The target is the tRNA threonylcarbamoyladenosine biosynthesis protein TsaE from Actinomycetota.

Target sequence: MAGGGSFRTECAEETFGLGLALAELLRPGDVVLLVGELGAGKTCFVQGIARGMGVGEHVTSPTFTLMREYCGRLPLYHLDAYRLQDASDLYAIGVDEYLDGEGVLLVEWGDRVRDFFPPGYLEVRFDFAGGDEERCLHFLPRGGKWEDRLPGMPFEGERHVSR

Starting minibinder sequence: SMEEELARMARELRRAARAGRLKAAFGVYKRFVRIIEEIEDGDDLYDSLLEIEREAEHEAVRRIVKRMRKILVRFGKVHR

All structures and binding effects described here are predicted by computation, and none has been measured in the laboratory.

The first step makes two edits in binder helix 4, A60I and R67F. A60 only grazes target Y91, while R67 lies against target Y91 and L99, hydrogen-bonds to the D96 backbone and forms a salt bridge with D100. Given these edits, the variant is expected to surpass the starting design in binding, and it becomes the working design, the base for further edits. I60 packs against target Y91 and A92, and F67 against Y91, D96, L99 and F116. Added nonpolar contact plausibly outweighs the lost polar bonds, which include a salt bridge from binder K23 to target D86, but neither edit can be credited alone.

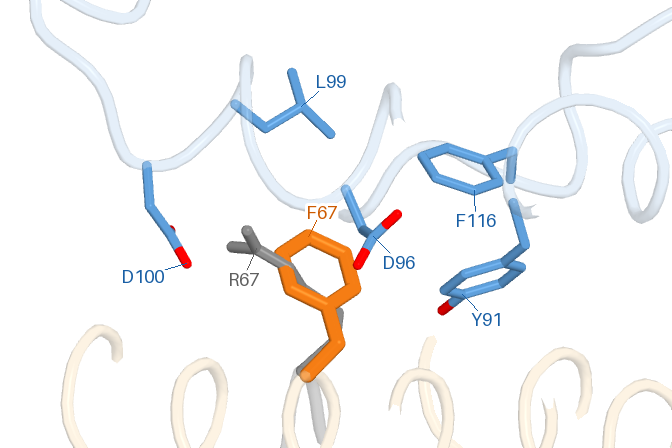
R67F near target Y91, D96, L99, D100 and F116, with the old side chain gray, the new one orange and target residues blue. These views use one predicted model apiece and draw its polar contacts as dashes; the discussion ignores those that don't recur across predictions.

The next step pairs K30M in helix 2 with R63A in helix 4. K30 rests on target D115; R63 lies against target Y91, hydrogen-bonds to its backbone and forms a salt bridge with D96. The pair is likely very detrimental to binding and is discarded. The variant has no reliable modelled placement on the target. Both edits remove a positive charge beside an aspartate, which may explain the loss.

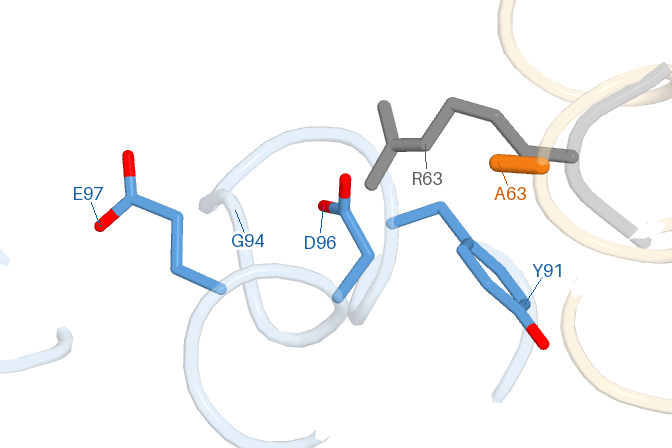
R63A with target Y91, G94, D96 and E97.

F67I and F75Y are then tried in helix 4, where F67 contacts target Y91, D96, L99 and F116, and F75 covers the target's loop prolines, P118 and P119. According to the structural model, these edits decrease binding, so the working design stands. I67 reaches only target Y91 and L99. Y75 keeps both prolines and adds a hydrogen bond to the P119 backbone, and binder R74 gains one to the target L99 backbone. The shorter reach of isoleucine may cost more than these bonds repay.

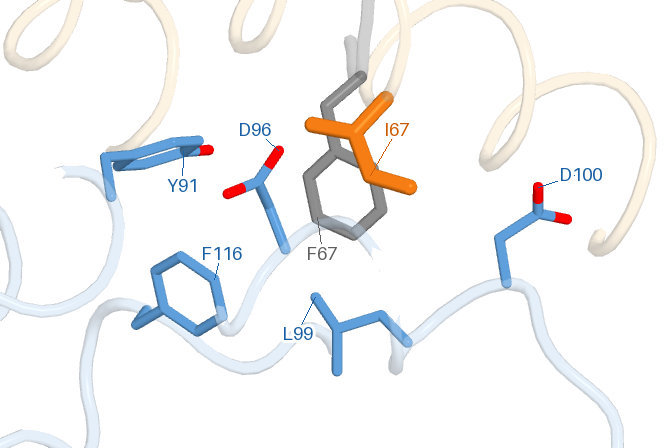
F67I with target Y91, D96, L99, D100 and F116.

The following step combines L22I and V33I in helix 2 with L45F in helix 3. Of the old residues, only V33 has a steady target contact, with P118. Carrying these edits, the modelled complex appears more stable, and all three join the working design. I33 still meets target P118, I22 and F45 make no lasting contact, and binder K23 regains its salt bridge with target D86. Isoleucine may fit the proline better, or the other edits may settle the binder's fold; the contacts do not decide.

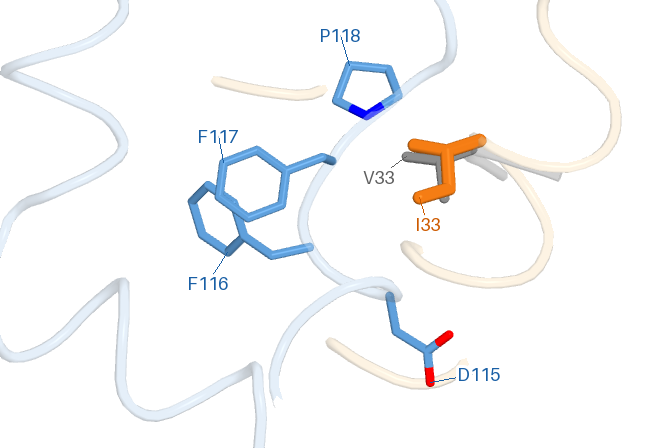
V33I with target D115, F116, F117 and P118.

K70M alters a helix 4 lysine that lies against target D100 and forms a salt bridge with it. The prediction makes this edit essentially a non-event for binding, and K70 stays. Methionine hardly reaches the aspartate, so this ion pair seems to contribute little, as is common when water competes for both charges.

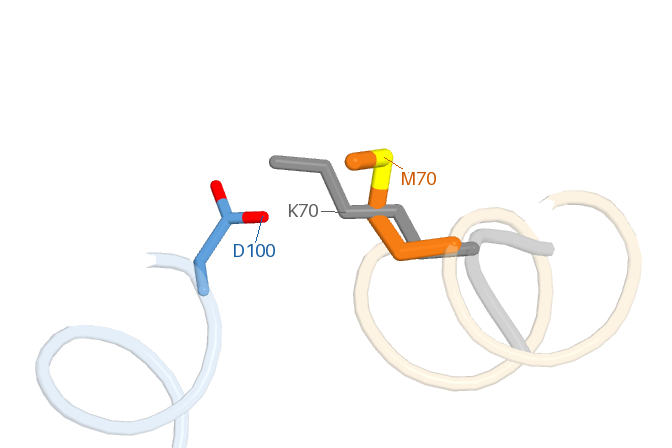
K70M with target D100.

Next come I36N and E37D in helix 2, with F75P in helix 4. All three original residues touch target P119, and F75 also touches P118. When these edits are introduced, the predicted complex is far weaker, and none is kept. No dependable binding arrangement emerges. The edits probably strip nonpolar cover from the target's prolines, and a proline in the binder may also distort its helix.

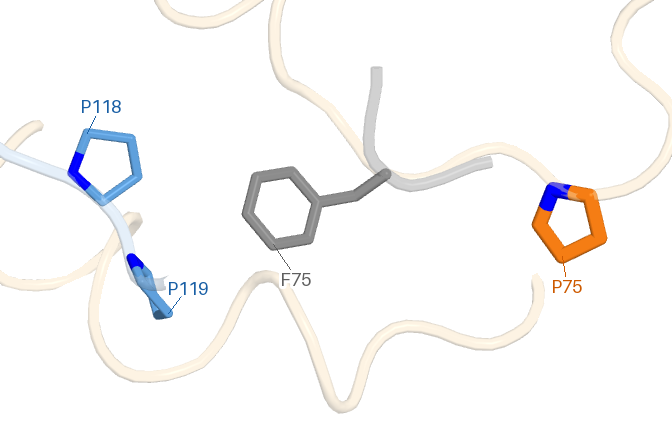
F75P with target P118 and P119, the variant overlaid on the earlier design's pose.

Another step combines I33M, I64D and F67Y. I33 contacts target P118, I64 in helix 4 contacts target Y91, and F67 spans target Y91, D96, L99 and F116. Given these edits, the variant is expected to fall far short of the working design and is set aside. Its position on the target is uncertain. I64D is a reasonable suspect, since burying a charge against an aromatic ring is costly, but the other edits may contribute.

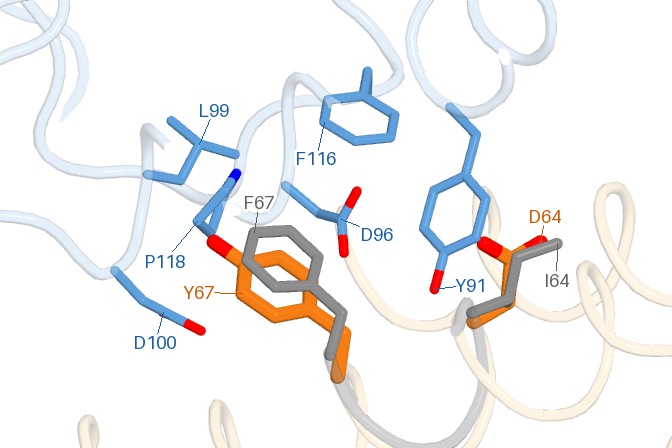
F67Y and I64D with target Y91, D96, L99, D100, F116 and P118.

S48D changes a helix 3 serine that has no steady contact with the target. The edit is likely neutral for binding and is not adopted. The aspartate makes no lasting contact either, so its charge presumably sits too far away to matter.

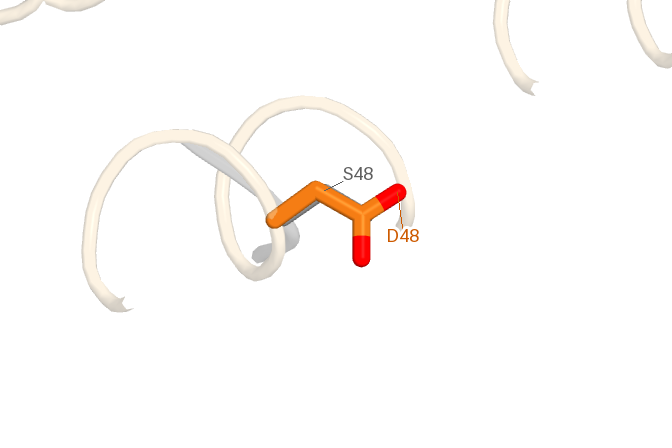
S48D, with no target residue near enough to be drawn.

Y29Q replaces a helix 2 tyrosine that lies against target F116 and hydrogen-bonds to its backbone. According to the structural model, the edit increases binding, and it enters the working design. Q29 keeps the backbone bond and gives up packing on F116, but now both touches and hydrogen-bonds to target Y91. A glutamine amide can donate and accept hydrogen bonds, and linking two target residues in this way probably accounts for the gain.

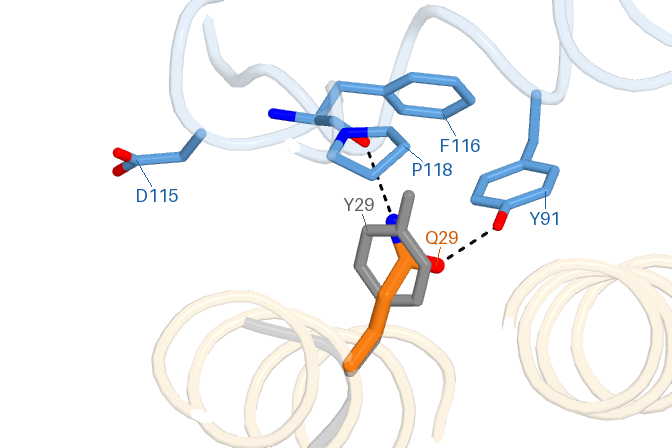
Y29Q with target Y91, D115, F116 and P118.

I33G and E37L follow, both in helix 2. I33 now contacts target F117 and P118, and E37 contacts target P119. Carrying this pair, the modelled complex appears much less stable, and both edits are dropped. L37 still meets P119, and binder F26 gains contact with target D115, but G33 loses both of isoleucine's partners and merely brushes P119. Glycine is the likelier cause, as it leaves a gap and favors helices poorly.

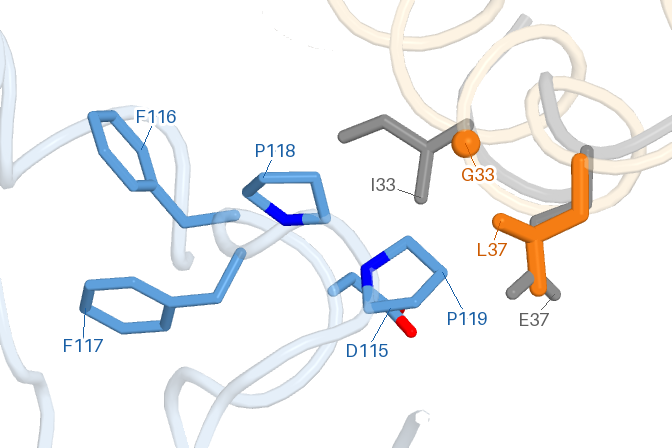
I33G and E37L with target D115, F116, F117, P118 and P119.

The next step makes R63E, F67E and K70I along helix 4. R63 holds target Y91 and now forms salt bridges with both D96 and E97; F67 contacts target Y91, D96, L99 and F116; K70 pairs with target D100. The prediction amounts to a heavy loss for binding, leaving the working design unchanged. The variant cannot be placed with confidence. Two positive charges vanish and two negative ones appear opposite an acidic surface, so repulsion is a likely cause.

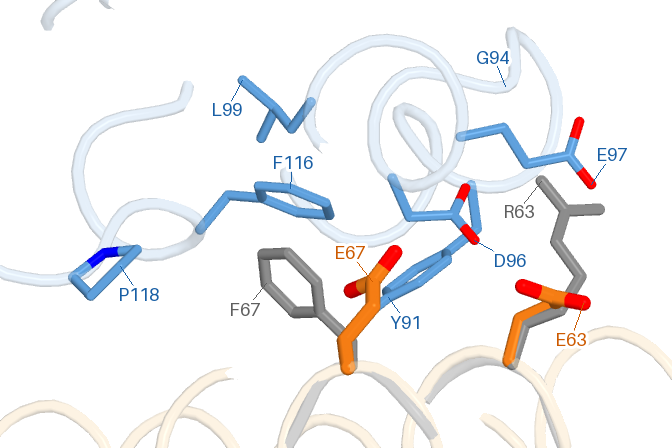
F67E and R63E with target Y91, D96, E97, L99 and F116, the variant overlaid on the earlier design's pose.

H58N edits a binder loop residue with no persistent target contact. When it is introduced, the predicted complex is essentially no different, and H58 is retained. Asparagine also stays clear of the target, consistent with a position outside the interface.

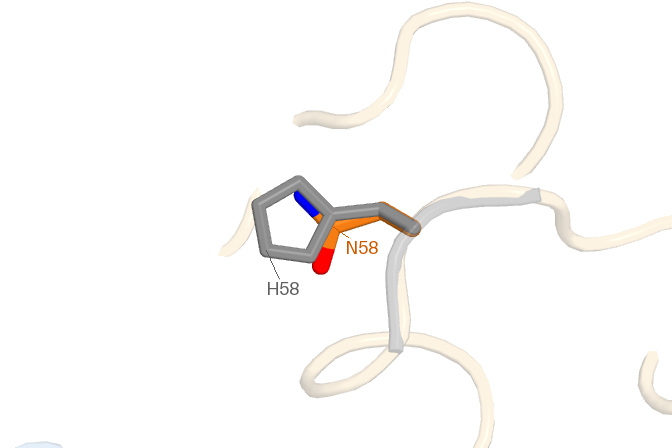
H58N, with no target residue within drawing range.

I64D is then paired with F75V. I64 rests against target Y91, and F75 against target P118 and P119. Given these edits, the variant is expected to bind far more weakly than the working design and is not carried forward. No trustworthy pose is found. Aspartate again replaces a nonpolar partner of Y91, and valine may be too short to cover both prolines, but their shares of the loss cannot be separated.

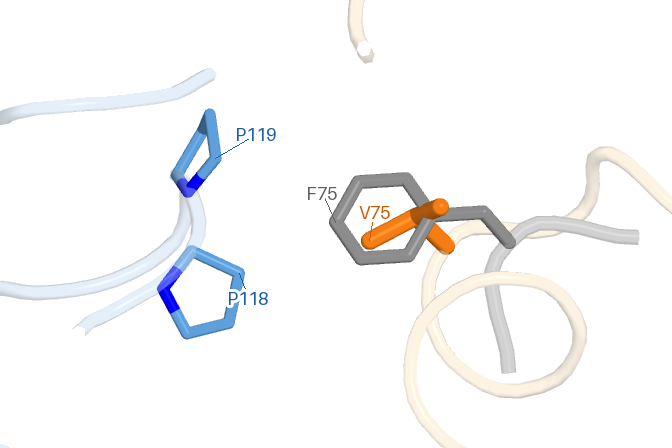
F75V with target P118 and P119.

R63N and F67V alter the arginine that engages target Y91, D96 and E97 and the phenylalanine that spans target Y91, D96, L99 and F116. Together they are likely very harmful to binding, and neither is kept. N63 touches Y91 without the hydrogen bond or salt bridges, and V67 reaches only Y91 and L99. New contacts from binder I60 to target A92 and binder R74 to target D100 apparently cannot make up for the two shortened side chains.

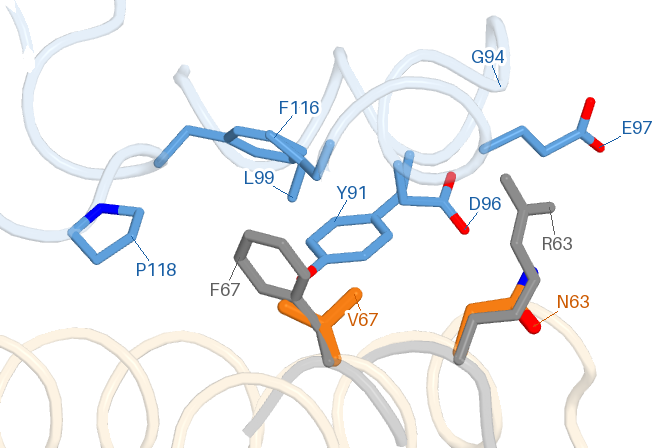
F67V and R63N with target Y91, D96, E97, L99 and F116.

F67R restores the starting residue in place of the ring that contacts target Y91, D96, L99 and F116. According to the structural model, binding is about unaffected, so F67 remains. R67 lies against target Y91 and F116 and hydrogen-bonds to the F116 backbone, while binder Q29 loses its own bond there. Position 67 thus seems to accept a long side chain as well as a ring. This hints that A60I mattered in the first step, although the surrounding residues have since changed.

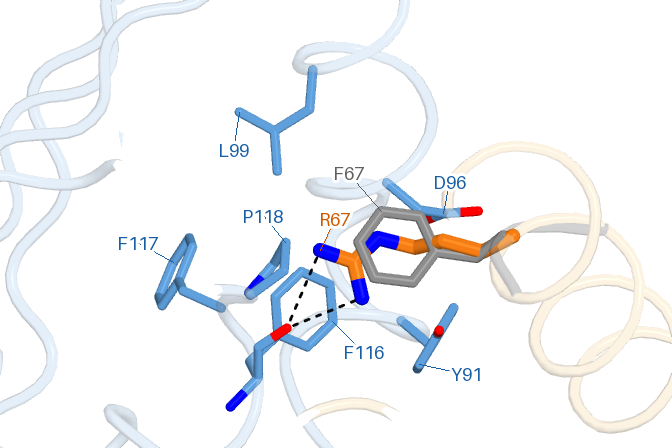
F67R with target Y91, D96, L99 and F116.

R63D changes only the arginine that lies against target Y91, bonds to its backbone and pairs with target D96 and E97. Carrying this edit, the modelled complex appears far less stable, and R63 is kept. D63 still touches Y91 but loses the hydrogen bond and both salt bridges, and it brings a negative charge toward the acidic pair. Together with the variants containing alanine, glutamate or asparagine here, this suggests that arginine's reach and charge are important.

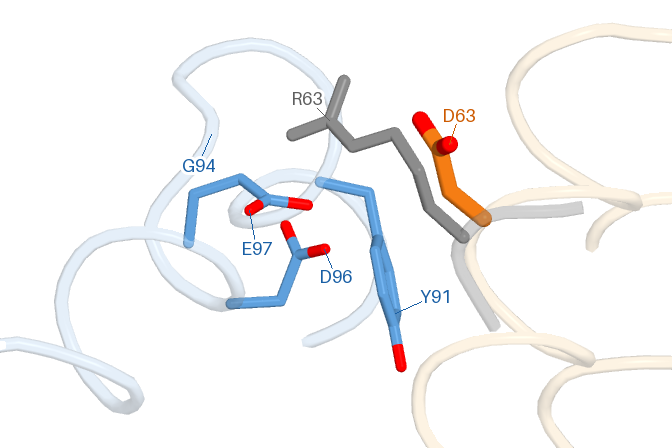
R63D with target Y91, G94, D96 and E97.

The best design overall carries L22I, Y29Q, V33I, L45F, A60I and R67F. It is predicted to bind far better than the starting design, through a confidently modelled interface.

Final sequence: SMEEELARMARELRRAARAGRIKAAFGVQKRFIRIIEEIEDGDDFYDSLLEIEREAEHEIVRRIVKFMRKILVRFGKVHR

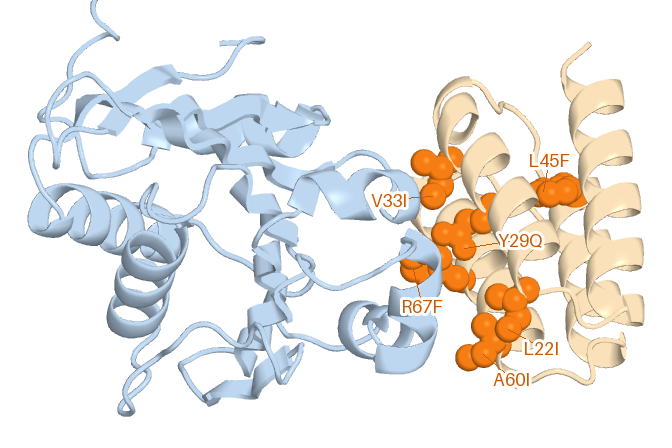
The whole final complex, with the target pale blue, the binder pale orange and side chains that differ from the start as orange spheres.

The predictions favor a binder whose helices 2 and 4 surround target Y91 with nonpolar side chains: F26, I60, I64 and F67, although arginine serves about equally at 67. They favor glutamine at binder position 29, linking target Y91 to the F116 backbone, and arginine at 63, facing target D96 and E97. Along the target's loop from F117 to P119, they favor substantial hydrophobic cover from binder I33, I36, I71 and F75. Binder K30 and E37 also make contact but are never tested alone, while the K70 salt bridge seems dispensable and positions 48 and 58 tolerate the edits tried.

The clearest thing to avoid is a negative charge at binder position 63. On the less direct evidence of combined edits, the predictions also disfavor acidic residues at 64 and 67, short branched side chains at 67, glycine at 33, and proline or valine at 75.